# Editing an antibody Fv against a mite fatty acid-binding protein

Target, a fatty acid-binding protein from Gamasina: MSQFIGSWKLTESEKFDDLLSEMGVGFVLRKFAQTATPTVNISQDGDKWKLETVTSLKTSVIEFKMGEEFVEKRLDGNDVRSIMTLEGDKMIQKQFPNEAKKLKEVLITRWVDGSTLHVLAECNKVSSTRKYAKQ

Starting Fv, heavy and light variable domains: VH: EVQLQQSGAELVRAGSSVKMSCKASGYSFTGSDINWVKQRPGQGLEWIGYILPLLDIVKYNEKFKGKTTLTVDKSSSTAYMQLRSLTSEDSAVYFCARDPVGQKYYGWAYWGQGTTLTVSS VL: DIQMTQTTSSLSASLGDRVTISCRASQDISKELNWYQQKPDGTVKLLIYYTNKLNSGVPSRFSGSGSGTDYSLTISNLEQEDIATYFCQQFYDLSFTFGGGTKLEIK

Co-folded model of the target and the binder:
């Protein structure tokens, strides 16, 4: 059973507003995002994974298989091409750029340390770290 | 390139309603607020309100509550403003405007060309 | 609601002059203030955002300053194309109110 499987509640967030800005998320939407404390639910059925992000304003669900491209519906309403891989004890998510919509590449690295899920997100030269506690 | 294309001039009778549009292109429509501004002849700029399409959140300047309705059609990337119960005080140029993508701070770098509304008595 | 006041409604200056346009907020807005230029043809452009940051393509003769409740826009070496009306705008409380505008004319 993967260490990622479970329900994870946000406890710490650093530079997330800067990251969202670099990703092209508008100022007003970022103001609403600042008040969110999401829960991330990760589950697996065979080779199919599900990552659900629950907030008071919106719930997002992505379903994927490792190594296979999929269309990700981001919480900011953009559809992006994405791929998820496992590299050692880390889950690596790449969101591909879309120049027509001015969407930049985003790299998200997840790992579990004890009962903490760490999330490092990078866009251009901006990075954000978030920590979630296992429920 | 980011563009905001507004609908054409309107001449309408007092007491009626009008709906004008602002079509966006060249950026991600749903993640950014769209603002509306009124300017009467010889007068300053007056903020009417914004709509944030992703969350269907609208905020109005108190002066315009009851006068205006802001909506969007996400499939066409178009914002709409409806004005009701028109009087001569509603004769003005109306602008749409938005903040650029990717800036940390806030400022409306993109403006539509304006829609002139003339209300006849 | 935050009120934005530009007490000078019109202003005349000569080419090459240094001109300062003032704007006052009814409360501290933590530098969350923009300046816009409206040309006589009605075209509106963002000049300065967040008090002192120049928008792309804006000439360096434009500058902004201020803090708390008091803000200003300065135009050094005034040029003919600077004939316009200038508006401040706060974005502190997401209600985006404008000042009344200052019309600049060249003598």
């Amino acid at each position: 059973m993967s260490q990622f499987i479970g329900s994870w509640k946000l406890t710490e967030s650093e530079k997330f507003d800067d990251l969202l800005s670099e990703m092209g998320v508008g100022f007003v939407l970022r103001k609403f995002a600042q008040t969110a404390t999401p829960t991330v639910n990760i589950s697996q059925d065979g080779d199919k994974w599900k990552l659900e992000t629950v907030t008071s304003l919106k719930t997002s669900v992505i379903e994927f298989k490792m190594g296979e491209e999929f269309v990700e519906k981001r919480l900011d309403g953009n559809d992006v091409r994405s791929i998820m891989t496992l590299e050692g004890d880390k889950m690596i998510q790449k969101q591909f750029p879309n120049e027509a919509k001015k969407l930049k590449e985003v790299l998200i690295t997840r790992w579990v340390d004890g009962s903490t899920l760490h999330v490092l997100a990078e866009c251009n030269k901006v990075s954000s770290t978030r920590k979630y506690a296992k429920q | 390139e980011v563009q905001l294309q507004q609908s054409g001039a309107e001449l309408v009778r007092a007491g009626s309603s009008v709906k004008m549009s602002c079509k966006a292109s060249g950026y991600s429509f749903t993640g950014s607020d769209i603002n509306w501004v009124k300017q009467r002849p010889g007068q300053g700029l007056e903020w009417i309100g914004y709509i944030l399409p992703l969350l269907d959140i609208v905020k109005y300047n108190e002066k315009f509550k009851g006068k205006t309705t802001l909506t969007v059609d996400k499939s066409s990337s178009t914002a709409y403003m409806q004005l009701r119960s028109l009087t001569s005080e509603d004769s003005a140029v109306y602008f749409c405007a938005r903040d650029p993508v990717g800036q940390k701070y806030y400022g409306w770098a993109y403006w539509g060309q304006g829609t002139t509304l003339t209300v006849s008595s | 609601d935050i009120q934005m006041t530009q007490t000078t409604s019109s202003l005349s200056a000569s080419l090459g002059d240094r001109v300062t346009i003032s704007c006052r907020a009814s409360q501290d807005i933590s530098k969350e203030l923009n300046w816009y230029q409206q040309k006589p043809d009605g075209t509106v452009k963002l000049l300065i955002y967040y008090t002192n940051k120049l928008n792309s393509g804006v000439p360096s003769r434009f500058s902004g300053s201020g803090s708390g409740t008091d803000y200003s826009l300065t135009i050094s070496n005034l040029e003919q194309e600077d004939i316009a009306t200038y508006f401040c705008q706060q974005f502190y409380d997401l209600s985006f109110t404008f000042g009344g505008g200052t019309k600049l004319e060249i003598k």

The site centres on a helical stretch of the target, where F27, V28, L29 and F32 offer a hydrophobic surface just after G26. Around it lie target L57, K58, L75 to N78, and A100 to K102. In the starting design, heavy CDR-H2 covers target V28, L29 and F32, while CDR-H3 and light CDR-L3 meet at target F27.

Numbering runs sequentially along each chain and follows no antibody scheme. All structures and effects on binding are computed rather than measured, so they may be mistaken.

## 1. Heavy T30→L

Heavy T30→L, in CDR-H1, leaves the score essentially unchanged, and the starting design remains the running best. The threonine only grazes target D76 and G77, and the leucine finds no lasting partner, so its extra hydrophobic surface probably goes unused. Heavy Q103 also loses a backbone hydrogen bond to target S21.

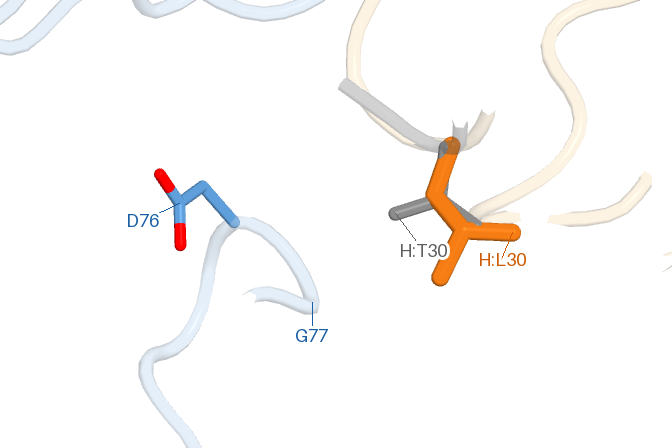
Heavy T30→L near target D76 and G77, with the old side chain in gray, the new one in orange and target residues in blue. In every panel, a dashed line is a polar contact in that particular model; the text goes by what most predictions agree on, which may be fewer bonds.

## 2. Heavy D99→E

In CDR-H3, heavy D99→E is predicted to stabilize the complex, and this mutant becomes the running best. Aspartate hardly reaches target F27. Glutamate, one methylene longer with the same charge, packs against that residue and hydrogen-bonds to its backbone. The added reach appears to outweigh the loss of heavy V101's contact with target G24 and heavy Q103's bond to target S21.

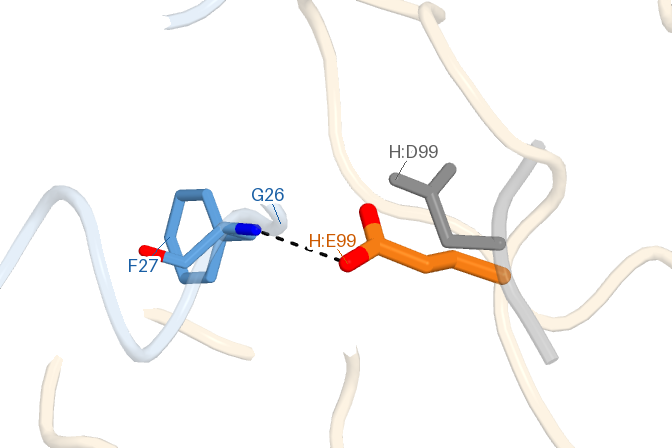
Heavy D99→E beside target G26 and F27.

## 3. Heavy T30→D, Y50→W and I57→F

The mutant combining heavy T30→D in CDR-H1 with Y50→W and I57→F in CDR-H2 is superior by the score, and all three edits carry forward. Heavy W50 keeps the tyrosine's contact with target V28 and adds target F32, while heavy F57 keeps target F32 and adds target L57. Heavy D30 gives up the hydrogen bond that threonine makes to the target D76 backbone in mutant 2. Elsewhere, light F96 settles against target F27, and heavy L52 leaves target F32. Larger rings plausibly cover the hydrophobic patch better, though no single edit can take the credit.

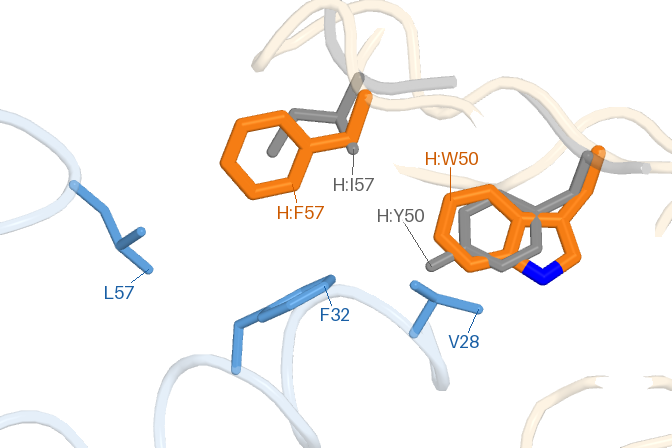
Heavy Y50→W and I57→F with target V28, F32 and L57.

## 4. Light F96→L

Light F96→L, in CDR-L3, is inferior by the score and is dropped. Phenylalanine rests against target F27, whereas leucine makes no steady contact. Heavy W50 also loses target F32, although heavy L52 gains target V28. The ring may both reach the target and support neighbouring heavy-chain packing.

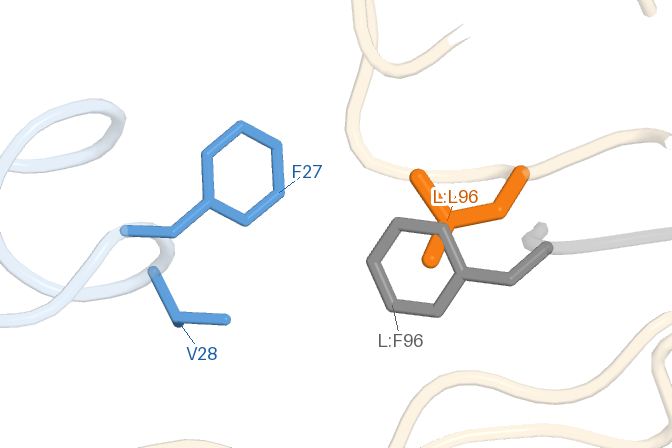
Light F96→L next to target F27 and V28.

## 5. Heavy L52→F, L55→V and V101→D

Together, heavy L52→F and L55→V in CDR-H2 and V101→D in CDR-H3 are predicted to destabilize the complex strongly, so the running best stands. Heavy F52 extends from target L29 to G26 and V28, but the shorter heavy V55 trades target L29 for D76. Heavy D101 loses valine's faint touch on target G24. Heavy L54 also comes off target L29, so poorer cover of that leucine is one possible cause.

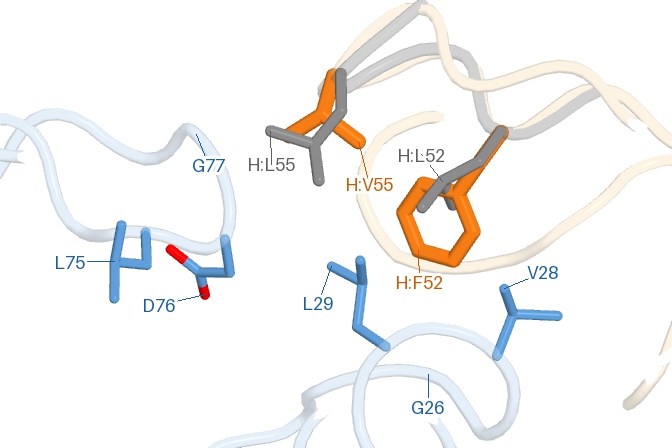
Heavy L55→V and L52→F with target G26, V28, L29 and D76, the old binder overlaid on the new pose.

## 6. Heavy W50→Y, F57→I and E99→D

Heavy W50→Y, F57→I and E99→D restore three starting residues, giving a mutant that is inferior by the score and is not kept. Heavy position 50 loses target F32, heavy position 57 loses target L57, and heavy D99 no longer bonds to the target F27 backbone. Heavy L52 and L55 move onto target F32, apparently without making up the difference. This agrees with mutants 2 and 3.

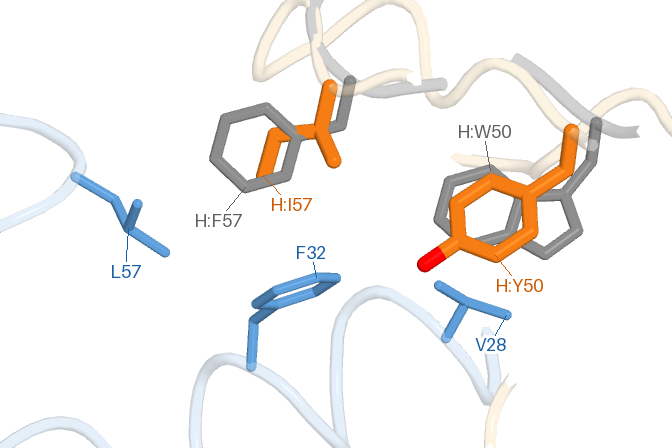
Heavy W50→Y and F57→I with target V28, F32 and L57.

## 7. Heavy D33→N, L54→P and Y106→F

With heavy D33→N, L54→P and Y106→F, one in each heavy CDR, the mutant is far inferior by the score and is discarded. Heavy N33 still meets target V28, and heavy F106 still meets target F27. Proline, however, exchanges leucine's contacts with target L29 and D76 for target G77, and heavy W50 loses target F32. Proline's constrained backbone may distort CDR-H2, but its effect is not isolated.

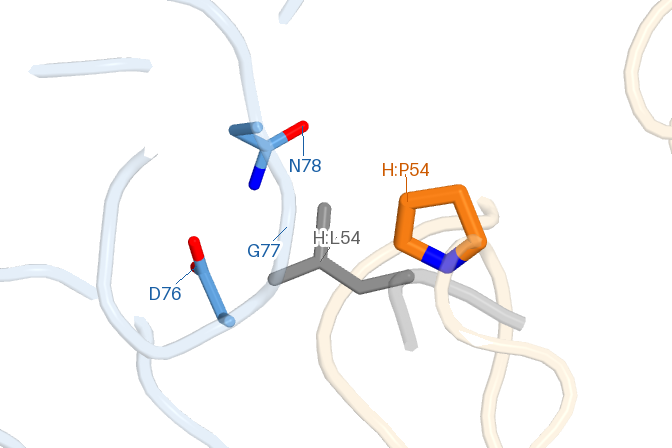
Heavy L54→P near target D76, G77 and N78, the old binder overlaid on the new pose.

## 8. Heavy L52→F

On its own, heavy L52→F is predicted to destabilize the complex, and leucine stays. The ring keeps target L29 and adds target V28, yet heavy W50 loses target F32 and heavy L54 loses target L29. Extra bulk here seems to displace its neighbours. The penalty is smaller than in mutant 5, suggesting that the other edits there add a cost.

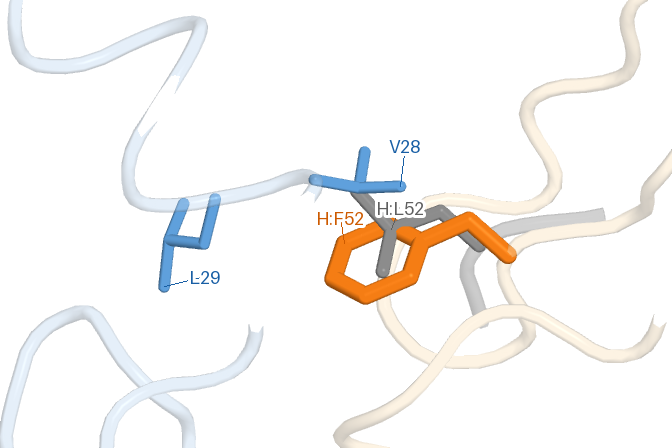
Heavy L52→F against target V28 and L29.

## 9. Heavy D33→P and F57→L

Pairing heavy D33→P with F57→L gives a mutant inferior to the running best by the score, so neither is kept. Heavy position 33 still packs against target V28, and heavy position 57 against target F32 and L57. The contacts do not explain this result.

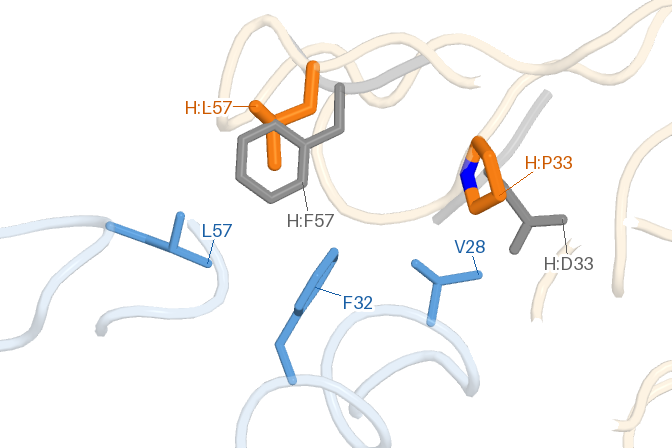
Heavy F57→L and D33→P with target V28, F32 and L57.

## 10. Heavy W50→A

Heavy W50→A is predicted to destabilize the complex greatly and is set aside. Tryptophan spans target V28 and F32, while alanine merely brushes target V28. The pose shifts: heavy L54 leaves target L29 and D76, and heavy L55 picks up target D76 and G77. The large ring probably helps seat the whole Fv on the helix.

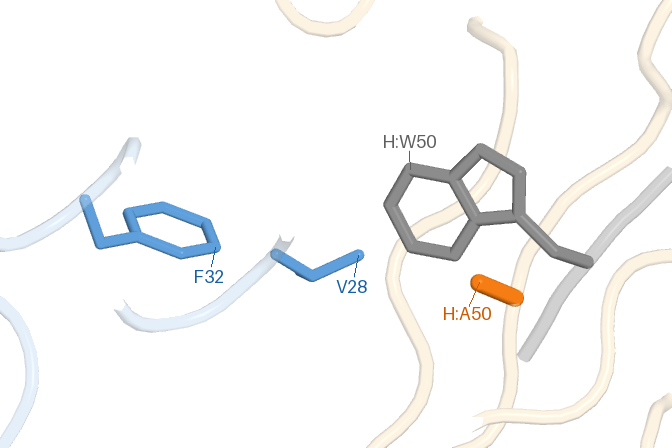
Heavy W50→A facing target V28 and F32.

## 11. Heavy L55→Y and Y106→T

Heavy L55→Y with Y106→T is inferior by the score, leaving the running best in place. Heavy Y55 retains target L29, adds target K58 and hydrogen-bonds to the target L75 backbone. Heavy T106 stays on target F27. Meanwhile, heavy L54 loses target L29 and heavy E99 loses target G26. Those losses, or threonine's smaller surface, may outweigh the new contacts.

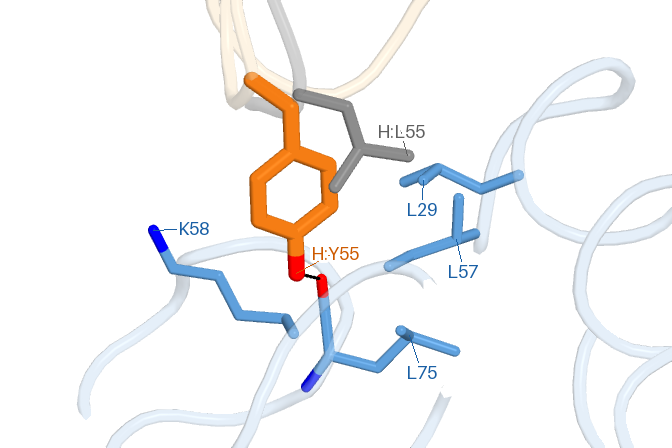
Heavy L55→Y among target L29, L57, K58 and L75.

## 12. Heavy L52→G

For heavy L52→G, the prediction is a large destabilization of the complex, and the edit is dropped. Removing the side chain ends its contact with target L29. Heavy L54 loses that residue too, though heavy F57 picks it up, and a backbone hydrogen bond forms between heavy G31 and target G26. Taken with mutant 8, this suggests that heavy position 52 needs a medium-sized hydrophobic side chain.

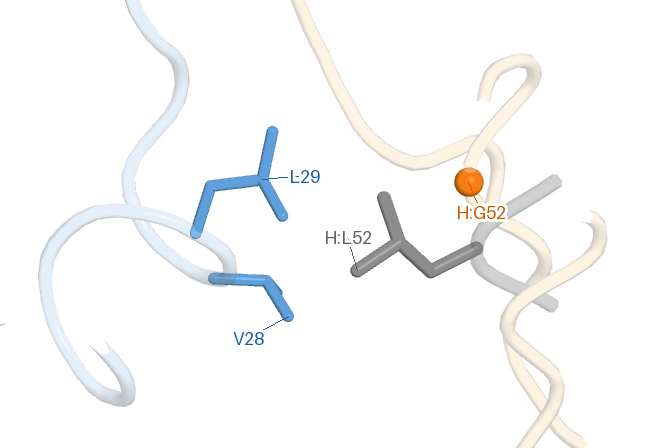
Heavy L52→G by target V28 and L29.

## 13. Heavy S32→F and L54→I

Heavy S32→F in CDR-H1 and L54→I in CDR-H2 are together predicted to stabilize the complex, and both enter the running best. Serine scarcely touches target G26, whereas phenylalanine packs against it, plausibly because glycine leaves its backbone open to a flat ring. Heavy I54 keeps target L29 and swaps target D76 for K58.

The neighbours also adjust. Heavy L52 and L55 gain target F32, heavy L55 takes over target L57 from heavy F57, and heavy E99 leaves target G26. Either edit, or both, could account for the gain.

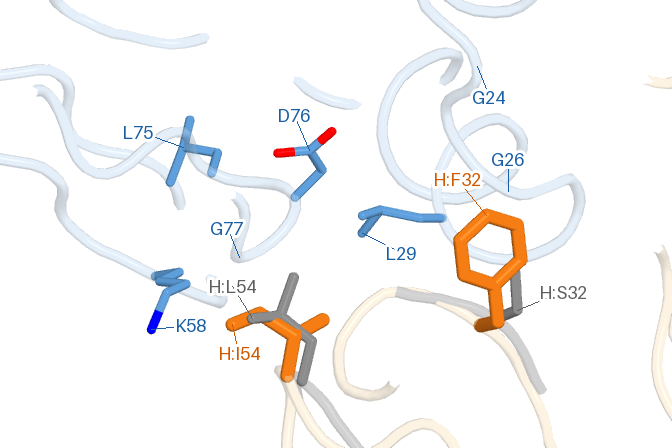
Heavy L54→I and S32→F with target residues including G26, L29, K58 and D76.

## 14. Heavy Y106→H

Heavy Y106→H is about level with the running best by the score, so tyrosine stays. Histidine packs against target F27 just as tyrosine does, suggesting that a smaller, polar ring can serve here. Light F96 loses target F27 without an evident cost, so that contact alone may not explain mutant 4.

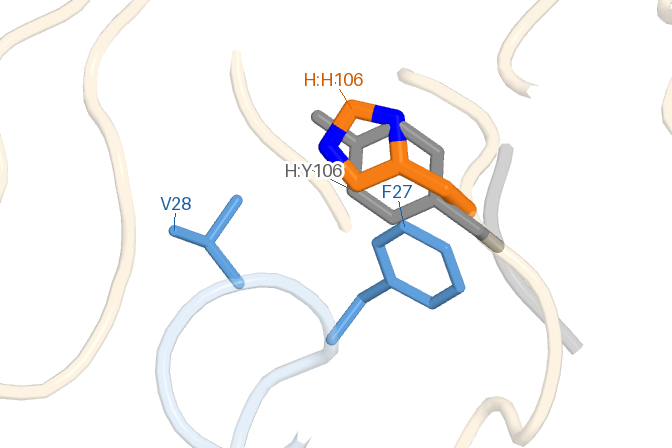
Heavy Y106→H alongside target F27 and V28.

## 15. Heavy S28→T, L52→P and Y106→F

The mutant with heavy S28→T, L52→P and Y106→F is far inferior by the score and is not carried forward. In CDR-H1, heavy T28 loses serine's hydrogen bond to target N78. Heavy P52 only skims target L29, where leucine packs against both target L29 and F32. Heavy F106 keeps target F27. Heavy I54 and L55 also lose target K58 and L57, respectively. Disrupted CDR-H2 packing would fit the other edits at heavy position 52, but all three changes may contribute.

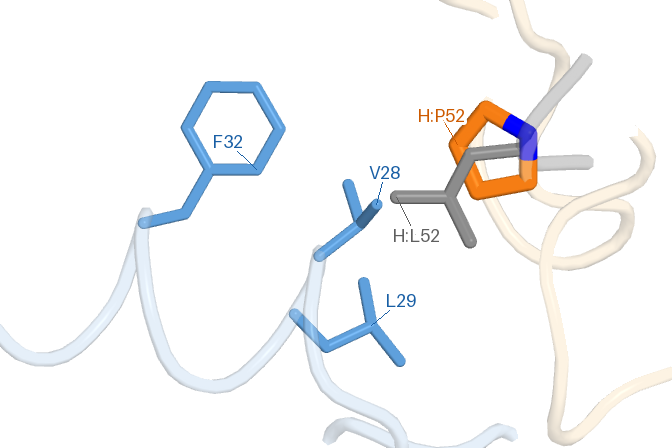
Heavy L52→P with target V28, L29 and F32.

## 16. Heavy F32→T and light L94→Y

Combining heavy F32→T with light L94→Y, in CDR-L3, is predicted to destabilize the complex sharply, and the running best is unchanged. Threonine loses the ring's contact with target G26. Light Y94 keeps target K31 but moves from target F27 to F32, while heavy I54 and L55 again lose target K58 and L57. Both edits remove packing near the start of the helix, which may explain the drop, though their shares are unknown.

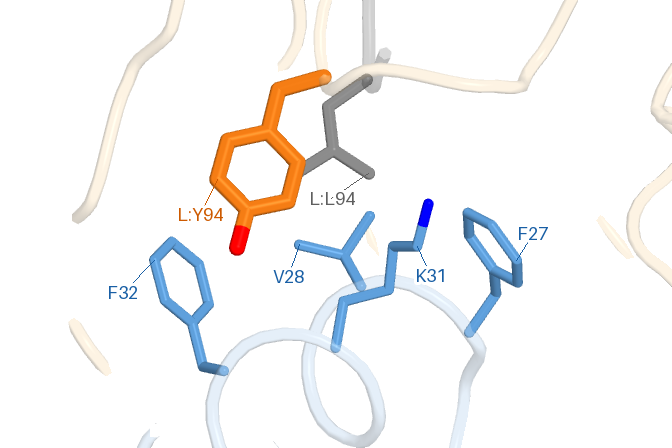
Light L94→Y with target F27, V28, K31 and F32.

## The final design

The overall best is mutant 13: VH: EVQLQQSGAELVRAGSSVKMSCKASGYSFDGFDINWVKQRPGQGLEWIGWILPILDFVKYNEKFKGKTTLTVDKSSSTAYMQLRSLTSEDSAVYFCAREPVGQKYYGWAYWGQGTTLTVSS VL: DIQMTQTTSSLSASLGDRVTISCRASQDISKELNWYQQKPDGTVKLLIYYTNKLNSGVPSRFSGSGSGTDYSLTISNLEQEDIATYFCQQFYDLSFTFGGGTKLEIK

It carries heavy T30→D, S32→F, Y50→W, L54→I, I57→F and D99→E, with the light chain unchanged. It is far superior to the starting design by the score, and its interface is predicted with confidence.

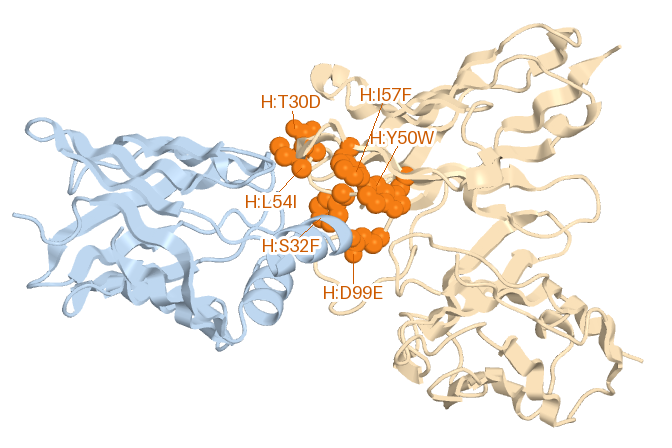
The whole final complex, with the target in pale blue, the binder in pale orange and side chains that differ from the start as orange spheres.

## What this target wants from a binder

The predictions favor close hydrophobic cover of target F27, V28, L29 and F32, much of it from CDR-H2. They support a large aromatic at heavy 50 and leucine at heavy 52. Aliphatic side chains at heavy 54 and 55 and phenylalanine at heavy 57 complete that surface, although the evidence for these comes from combined edits.

At the start of the helix, they favor glutamate at heavy 99, long enough to bond to the target F27 backbone, and phenylalanine at light 96. Combined edits also point to a ring at heavy 32 over target G26 and to leucine at light 94. Heavy 30 tolerates leucine, and heavy 106 tolerates histidine.

The predictions disfavor shrinking heavy 50 or light 96, and making heavy 52 either bulkier or much smaller. Every mutant that puts proline into CDR-H1 or CDR-H2 is also inferior, though always alongside other edits. A new contact is best judged by what happens around it, especially whether neighbouring side chains keep their hold on target L29 and F32.